The target is a bacterial protein containing a YqcC-like domain. Its binding site spans helices and loops, mixing aromatic and aliphatic side chains with polar and charged ones.

Target sequence: MTAENIHQEIREHLLQLEAELQVQKLWSAVAPDPKALESTTPFMYDTLKLHEWLQWVFIPRLRAVIDAKGSLPHQSHVYPLADHEWQQRTDFDKQQLLRLLNRIDATLNGCEMTPASTPDTKH

The binder is a 123-residue nanobody that starts as: EVQLVESGGGLVQPGGSLRLSCAASGFTFSSYSMSWVRQAPGKGLEWIGVILPGGITFYNPSLKSLVTISRDNSKNTLYLQMNSLRAEDTATYYCARAEYDKVMGIPTDADIWGQGTTVTVSS

Predicted complex (target, then binder):
Amino acid sequence: MTAENIHQEIREHLLQLEAELQVQKLWSAVAPDPKALESTTPFMYDTLKLHEWLQWVFIPRLRAVIDAKGSLPHQSHVYPLADHEWQQRTDFDKQQLLRLLNRIDATLNGCEMTPASTPDTKH
Amino acid sequence: EVQLVESGGGLVQPGGSLRLSCAASGFTFSSYSMSWVRQAPGKGLEWIGVILPGGITFYNPSLKSLVTISRDNSKNTLYLQMNSLRAEDTATYYCARAEYDKVMGIPTDADIWGQGTTVTVSS
């Protein structure tokens, strides 16, 4: 699999993730306070909810790396974070979001995709 | 010199519990995310989970019912509590200092590893 093929695969997953966030009403036209986006805490956990971090940080920064033909991170654990953060949420259907995040992690980690909701134990 | 030293491994019966410790030295422990990773005999590395500097934890979803990660910053020590152990939990367990991908702000697998401590679950 070439780097160009991995970039195209991630770009496709990001389009699907954006669409699903919109379907679940987790996509906002109003940006967070710019100070919240300056956080240096992992995932900006101190200033952003996970769906805000996905919309305003994760998706656009990953697209920027792809657009610049840069090096993608080779390790990603966003699916475990989402599983943790959304475990008590009943106000939206999280299953497709979790599946897409698992696919993104798998592609970035170089792992084969696993069945939905089951992480690859080799990574 | 930066050093991580695991301890607390040994033989335990199925259904038992065990707490592993990881003593850290040579760096500002409280400023780093710390992770646990394991390797079963003949298998690849399996990420268990991470604890962020602020104390938030999240886990490999396939393992989250078995494990709890904690830290004591005053003792520069990371812990892994394991419960309801099964034969498939037999592995060498490593603590690791997580790096951050500066672009994405996500923890990655480690730049510094311990030597590992072996847990054998056998009847």

Numbering runs sequentially along each chain, without an antibody scheme. Every structure and effect here comes from computational prediction, not measurement. Each mutant is made from and compared with the template, the best design so far.

## Glycine at 58

What does p.Phe58Gly do to binding? Predicted binding falls sharply.

The binder's Phe58, in CDR2, nestles among target Phe43, Pro80, Leu81 and His84. Glycine leaves no reliably modelled complex, probably because removing the ring empties this largely hydrophobic patch.

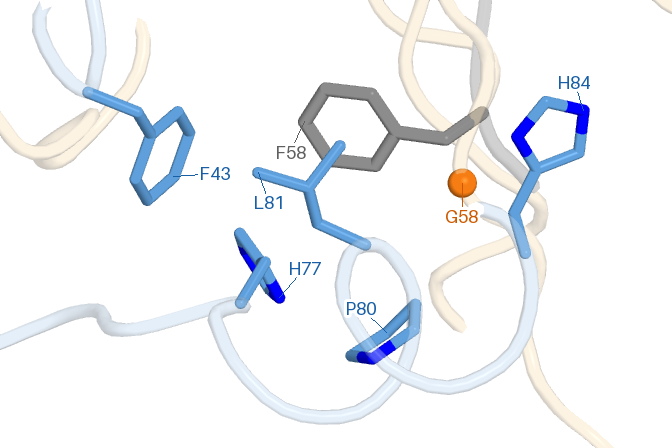
Close-up of p.Phe58Gly, with the old residue gray, the new one orange, and target Phe43, Pro80, Leu81 and His84 blue. Here and below, any dashes link polar atoms that lie close in one sampled model; the text counts only contacts that most of the models share.

## Asparagine at 58

Any binding penalty from p.Phe58Asn? Yes, a heavy one is predicted.

The binder again has no dependable placement. A short polar amide seems a poor substitute for the ring's broad nonpolar face.

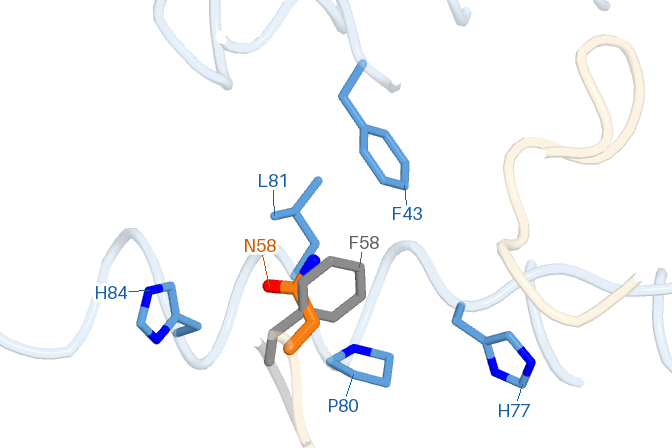
The p.Phe58Asn mutant overlaid on the template's pose, near target Phe43, Pro80, Leu81 and His84.

## Glycine at 109

Is this binder improved by p.Asp109Gly? It appears not; predicted binding worsens.

Asp109 in the binder's CDR3 rests against target Gln75. Glycine trades that packing for a backbone hydrogen bond to the same residue, which may not offset the lost side chain and added flexibility.

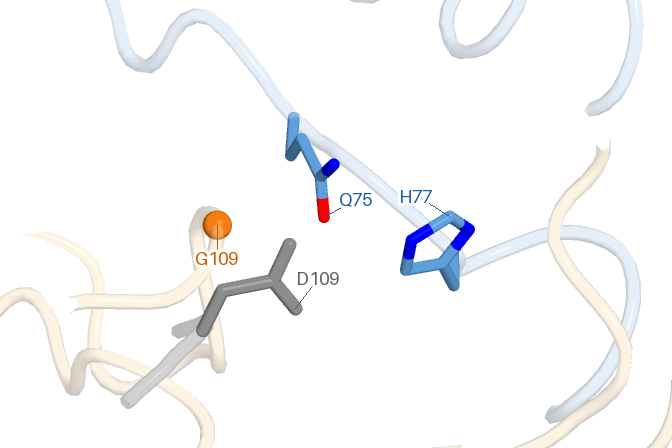
The p.Asp109Gly substitution beside target Gln75 and His77.

## Tyrosine at 52

Is p.Leu52Tyr affinity-enhancing, affinity-reducing or neutral? Strongly affinity-reducing, by prediction.

The binder's Leu52, in CDR2, touches target Pro42. With tyrosine the bound arrangement becomes uncertain, suggesting that a long, rigid ring does not fit against this target loop.

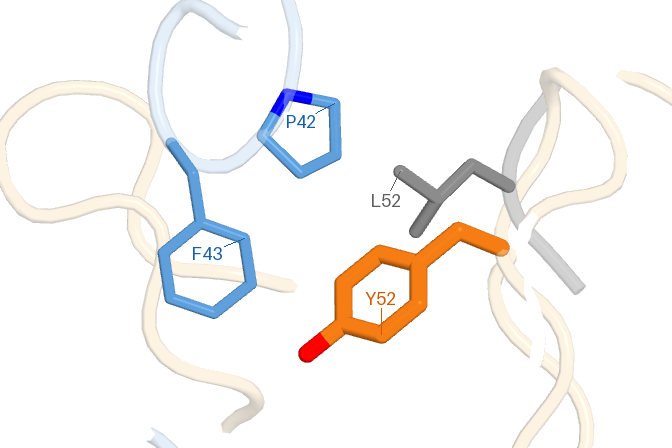
The p.Leu52Tyr substitution beside target Pro42 and Phe43.

## Tyrosine at 109

What is the binding consequence of p.Asp109Tyr? Greatly reduced binding is predicted.

Where aspartate lies against target Gln75, tyrosine yields no trustworthy complex. Since glycine also loses ground, this position may prefer a compact polar side chain.

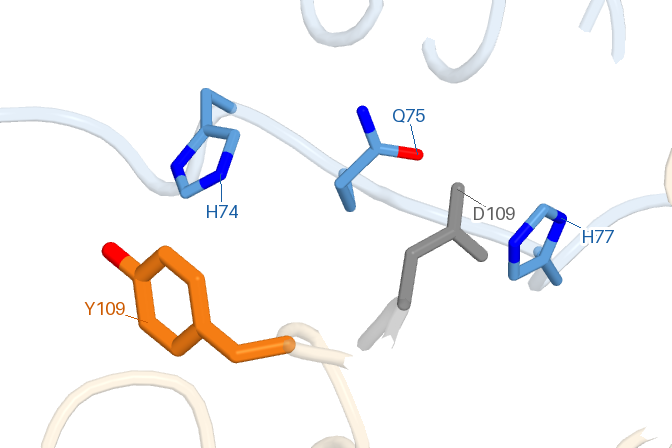
The p.Asp109Tyr mutant overlaid on the template's pose, near target His74, Gln75 and His77.

## Tyrosine at 58

Does p.Phe58Tyr carry a penalty? Yes, a large computed one.

Tyrosine adds only a hydroxyl, yet the binder can no longer be placed reliably. The space among target Phe43, Pro80, Leu81 and His84 may offer that group neither room nor a hydrogen-bond partner.

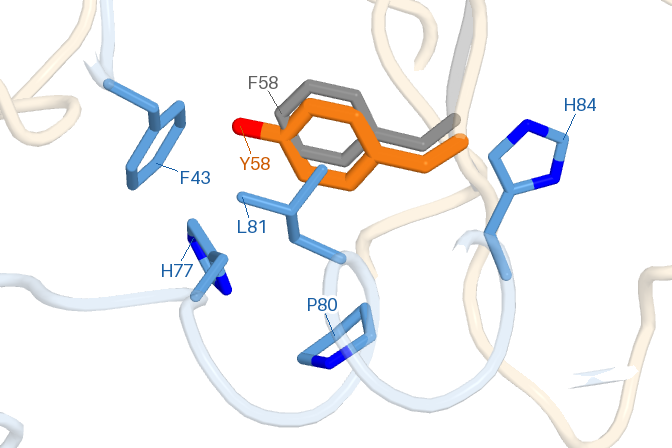
The p.Phe58Tyr substitution among target Phe43, Pro80, Leu81 and His84.

## Arginine at 106

Does p.Ile106Arg improve the binder? Apparently not; modelled binding is far worse.

Ile106 in the binder's CDR3 presses against target Phe43 and Trp53. Arginine gives no convincing bound structure, plausibly because its long, charged side chain is costly to bury there.

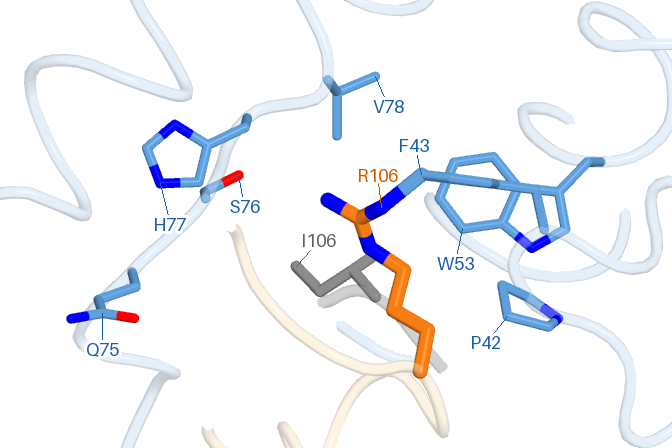
The p.Ile106Arg substitution near target Phe43, Trp53 and Ser76.

## Proline at 110

How would you classify p.Ala110Pro? As strongly affinity-enhancing in the prediction, and this mutant becomes the template.

The binder's Ala110 has no consistent target contact, whereas proline meets target Gln75. Elsewhere in CDR3, Tyr100 and Asp109 gain hydrogen bonds to the target backbone at Ser39 and Gln75 respectively, and the backbone of Lys102 bonds to target Arg61. Such distributed gains suggest a better-positioned loop.

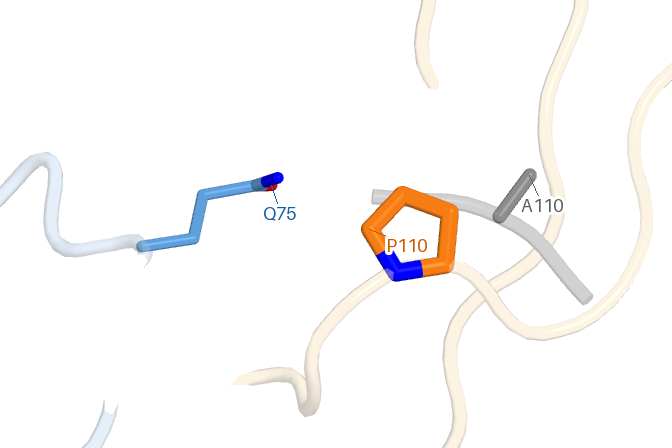
The p.Ala110Pro substitution beside target Gln75.

## Glutamine at 58

What happens to binding with p.Phe58Gln? It is expected to drop steeply.

The ring's contacts with target Phe43, Pro80, Leu81 and His84 give way to an uncertain complex. Glutamine reaches farther than asparagine but presumably shares its mismatch in polarity.

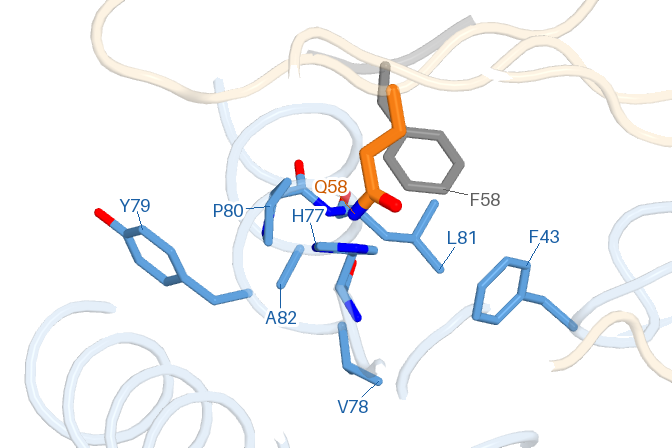
The p.Phe58Gln mutant overlaid on the template's pose, near target Phe43, Pro80 and Leu81.

## Serine at 110

Any penalty from p.Pro110Ser? Essentially none is predicted, and no bonus either, so proline stays.

Serine gives up the contact with target Gln75. Binder Tyr100 shifts its hydrogen bond from the backbone of target Ser39 to that of Thr40, and stops packing against target Thr40 and Thr41. Proline's own contact therefore looks dispensable; perhaps both residues support a loop shape that alanine favors less.

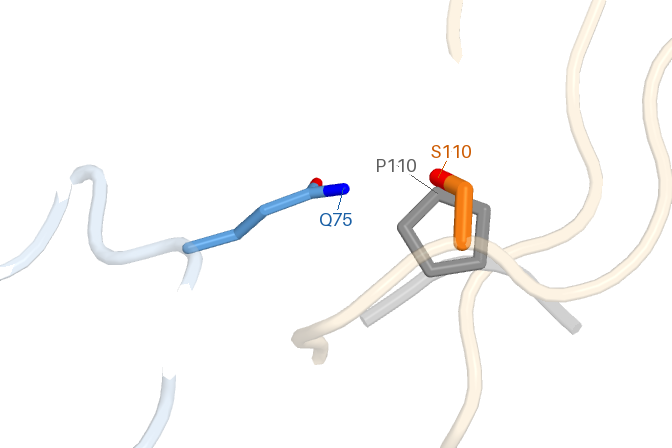
The p.Pro110Ser substitution beside target Gln75.

## Isoleucine at 59

Is the binder better with p.Tyr59Ile? It appears not; computed binding is much worse.

Both side chains only graze target Pro80, although binder Pro53 loses contact with target Pro42. These contacts do not explain so large an effect.

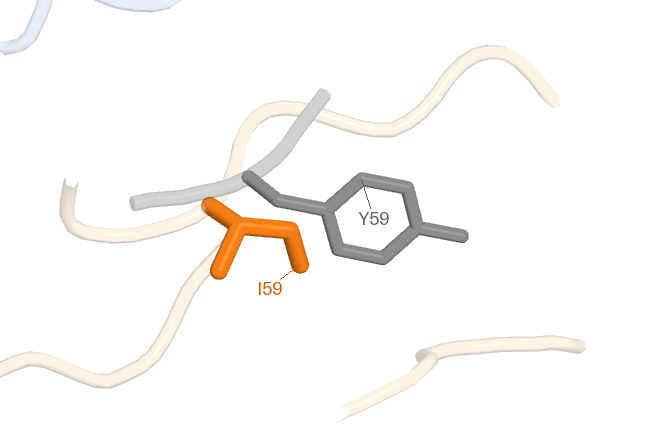
The p.Tyr59Ile substitution, with no target residue close enough to draw.

## Tryptophan at 105

Does p.Gly105Trp enhance affinity, reduce it or leave it alone? It greatly reduces predicted affinity.

The binder's Gly105 pairs with target Phe43 through a backbone-to-backbone hydrogen bond. Tryptophan keeps it and reaches target Thr40 and Met44, with further contacts appearing elsewhere. However, binder Tyr100 loses its bond to target Ser39 and its packing against Thr40, while binder Pro53 leaves target Pro42. The bulk may unsettle neighboring interactions.

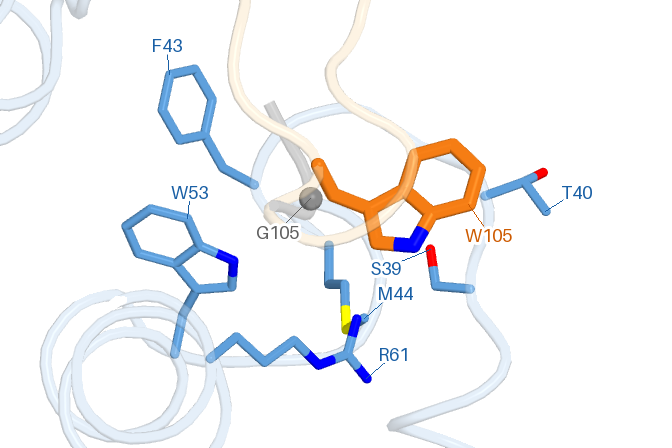
The p.Gly105Trp substitution near target Ser39, Thr40, Phe43 and Met44.

## Tyrosine at 105

How would you summarize the effect of p.Gly105Tyr? Much weaker predicted binding.

Tyrosine likewise retains the backbone bond and touches target Thr40 and Met44, while binder Tyr100 loses interactions with target Ser39, Thr40 and Thr41. Both aromatic substitutions seem to crowd this target loop.

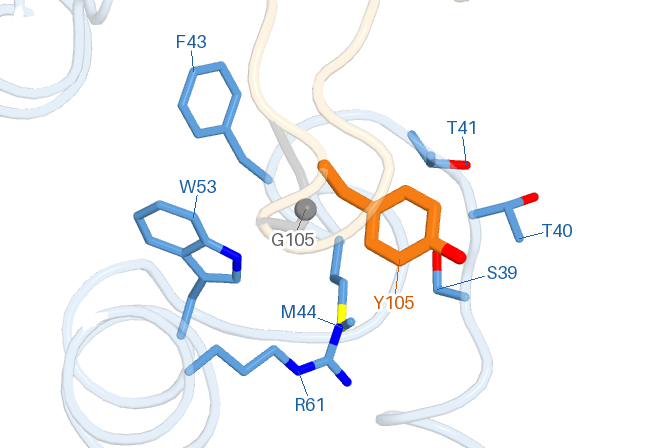
The p.Gly105Tyr substitution near target Thr40, Thr41, Phe43 and Met44.

## Isoleucine at 104

Is there a binding cost to p.Met104Ile? Yes, a penalty is predicted.

The binder's Met104 lies against target Arg61, Leu62 and Pro73. Isoleucine keeps these and adds the target's own Phe58, while binder Ile106 reaches target Ser76. Yet binder Pro53 and Tyr100 lose contacts along the target's Ser39 to Pro42 stretch. A branched side chain may seat CDR3 less comfortably than flexible methionine.

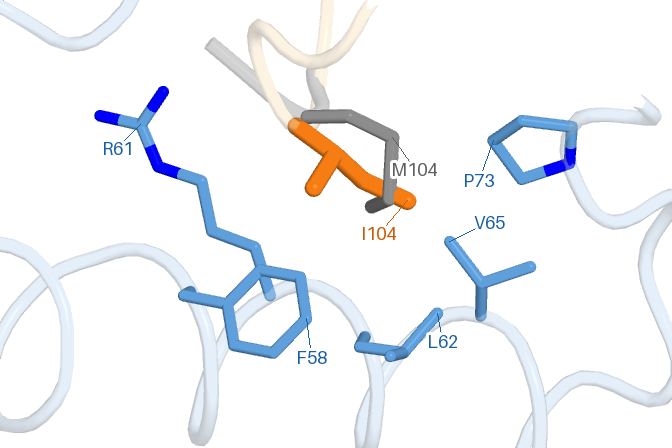
The p.Met104Ile substitution among target Phe58, Arg61, Leu62 and Pro73.

## Alanine at 57

Is this binder improved by p.Thr57Ala? It appears so; predicted binding strengthens, and Ala57 joins Pro110 in the template.

Threonine and alanine both merely brush target His84. The gains lie elsewhere: binder Leu52, Ile56 and Trp113 meet target Tyr45, His84 and Thr118 respectively, though binder Tyr100 loses its bond to target Ser39. The smaller residue may help indirectly by letting CDR2 settle.

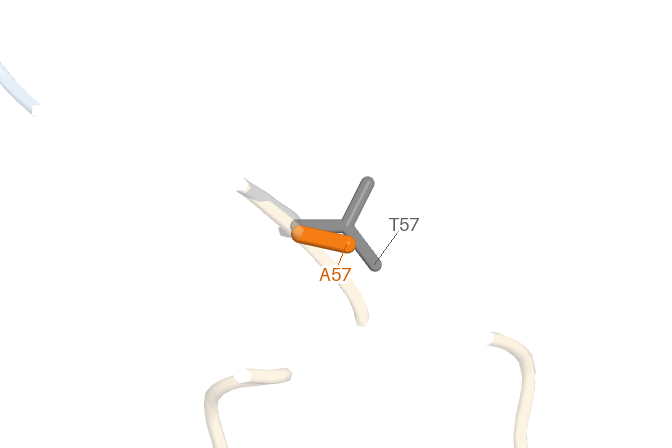
The p.Thr57Ala substitution, with no target residue near enough to show.

## Glutamine at 58, beside Ala57

How does p.Phe58Gln classify on this template? As strongly affinity-reducing, again by prediction.

Without the ring against target Phe43, Pro80, Leu81 and His84, no reliable complex emerges. The neighboring alanine does not appear to ease the need for phenylalanine.

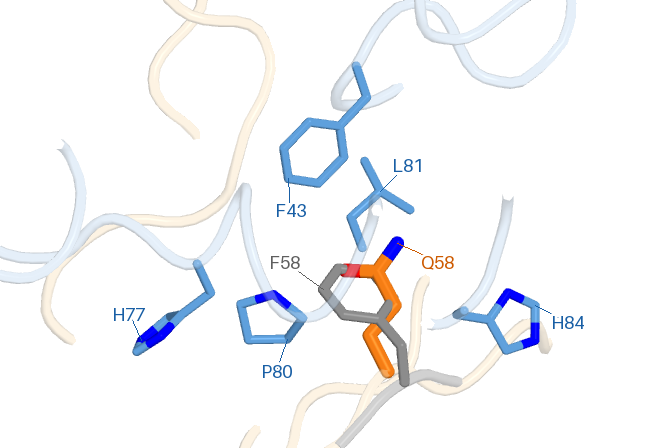
The p.Phe58Gln mutant overlaid on the template's pose, near target Phe43, Pro80, Leu81 and His84.

## Leucine at 103

What is the consequence of p.Val103Leu? Reduced binding is predicted.

The binder's Val103 hydrogen-bonds through its backbone to target Arg61. Leucine preserves that bond and also touches target Val65, so the contacts leave the decline unexplained.

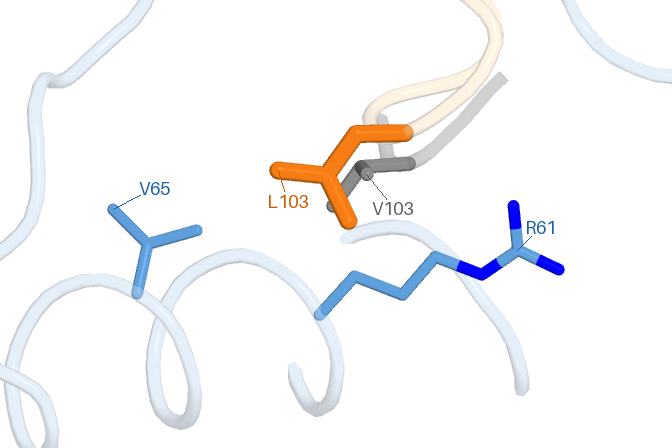
The p.Val103Leu substitution beside target Arg61 and Val65.

## Leucine at 56

Any binding penalty from p.Ile56Leu? None; it is a predicted bonus, and the substitution is kept.

The binder's Ile56 touches target Tyr45 and His84. Leucine retains only the Tyr45 contact, while binder framework residues Leu45 and Tyr94 reach target Pro119. Moving the side chain's branch point may subtly reorient the nanobody.

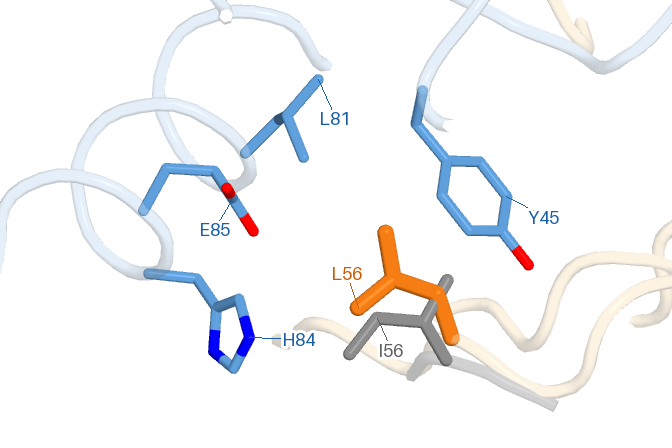
The p.Ile56Leu substitution near target Tyr45, Leu81, His84 and Glu85.

## What this target wants

The best design combines p.Ile56Leu, p.Thr57Ala and p.Ala110Pro, and is predicted to bind far better than the start.

Its sequence is: EVQLVESGGGLVQPGGSLRLSCAASGFTFSSYSMSWVRQAPGKGLEWIGVILPGGLAFYNPSLKSLVTISRDNSKNTLYLQMNSLRAEDTATYYCARAEYDKVMGIPTDPDIWGQGTTVTVSS

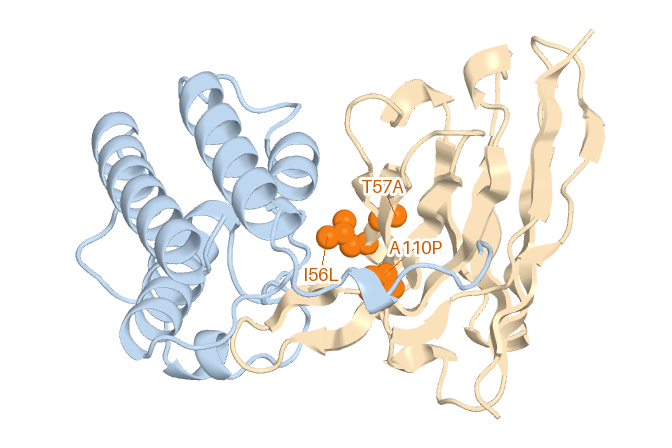
The final complex, with the target pale blue, the binder pale orange, and side chains that differ from the start as orange spheres.

The predictions favor a closely fitted hydrophobic grip around target Phe43. In the binder's CDR2, that means phenylalanine at 58, where even tyrosine fares badly, leucine at 52 against target Pro42, leucine at 56 against target Tyr45, and a small alanine at 57. Tyrosine is preferred to isoleucine at 59 despite little direct contact.

In CDR3, they favor nonpolar Ile106 against target Phe43 and Trp53, flexible Met104 beside target Leu62, and compact Val103 and Gly105, whose backbones supply hydrogen bonds. Binder Asp109 suits the polar edge at target His74 and Gln75, with proline or serine following at 110. Framework contacts, including binder Trp47 against target His77 and Pro80 and a salt bridge from binder Lys64 to target Asp83, complete the modelled interface but remain untested.

The predictions discourage polar or charged replacements at binder positions 58 and 106, and bulky aromatics at 52, 105 and 109. Added contacts at a substituted residue can accompany weaker predicted binding, so judge each substitution by what happens across the whole interface.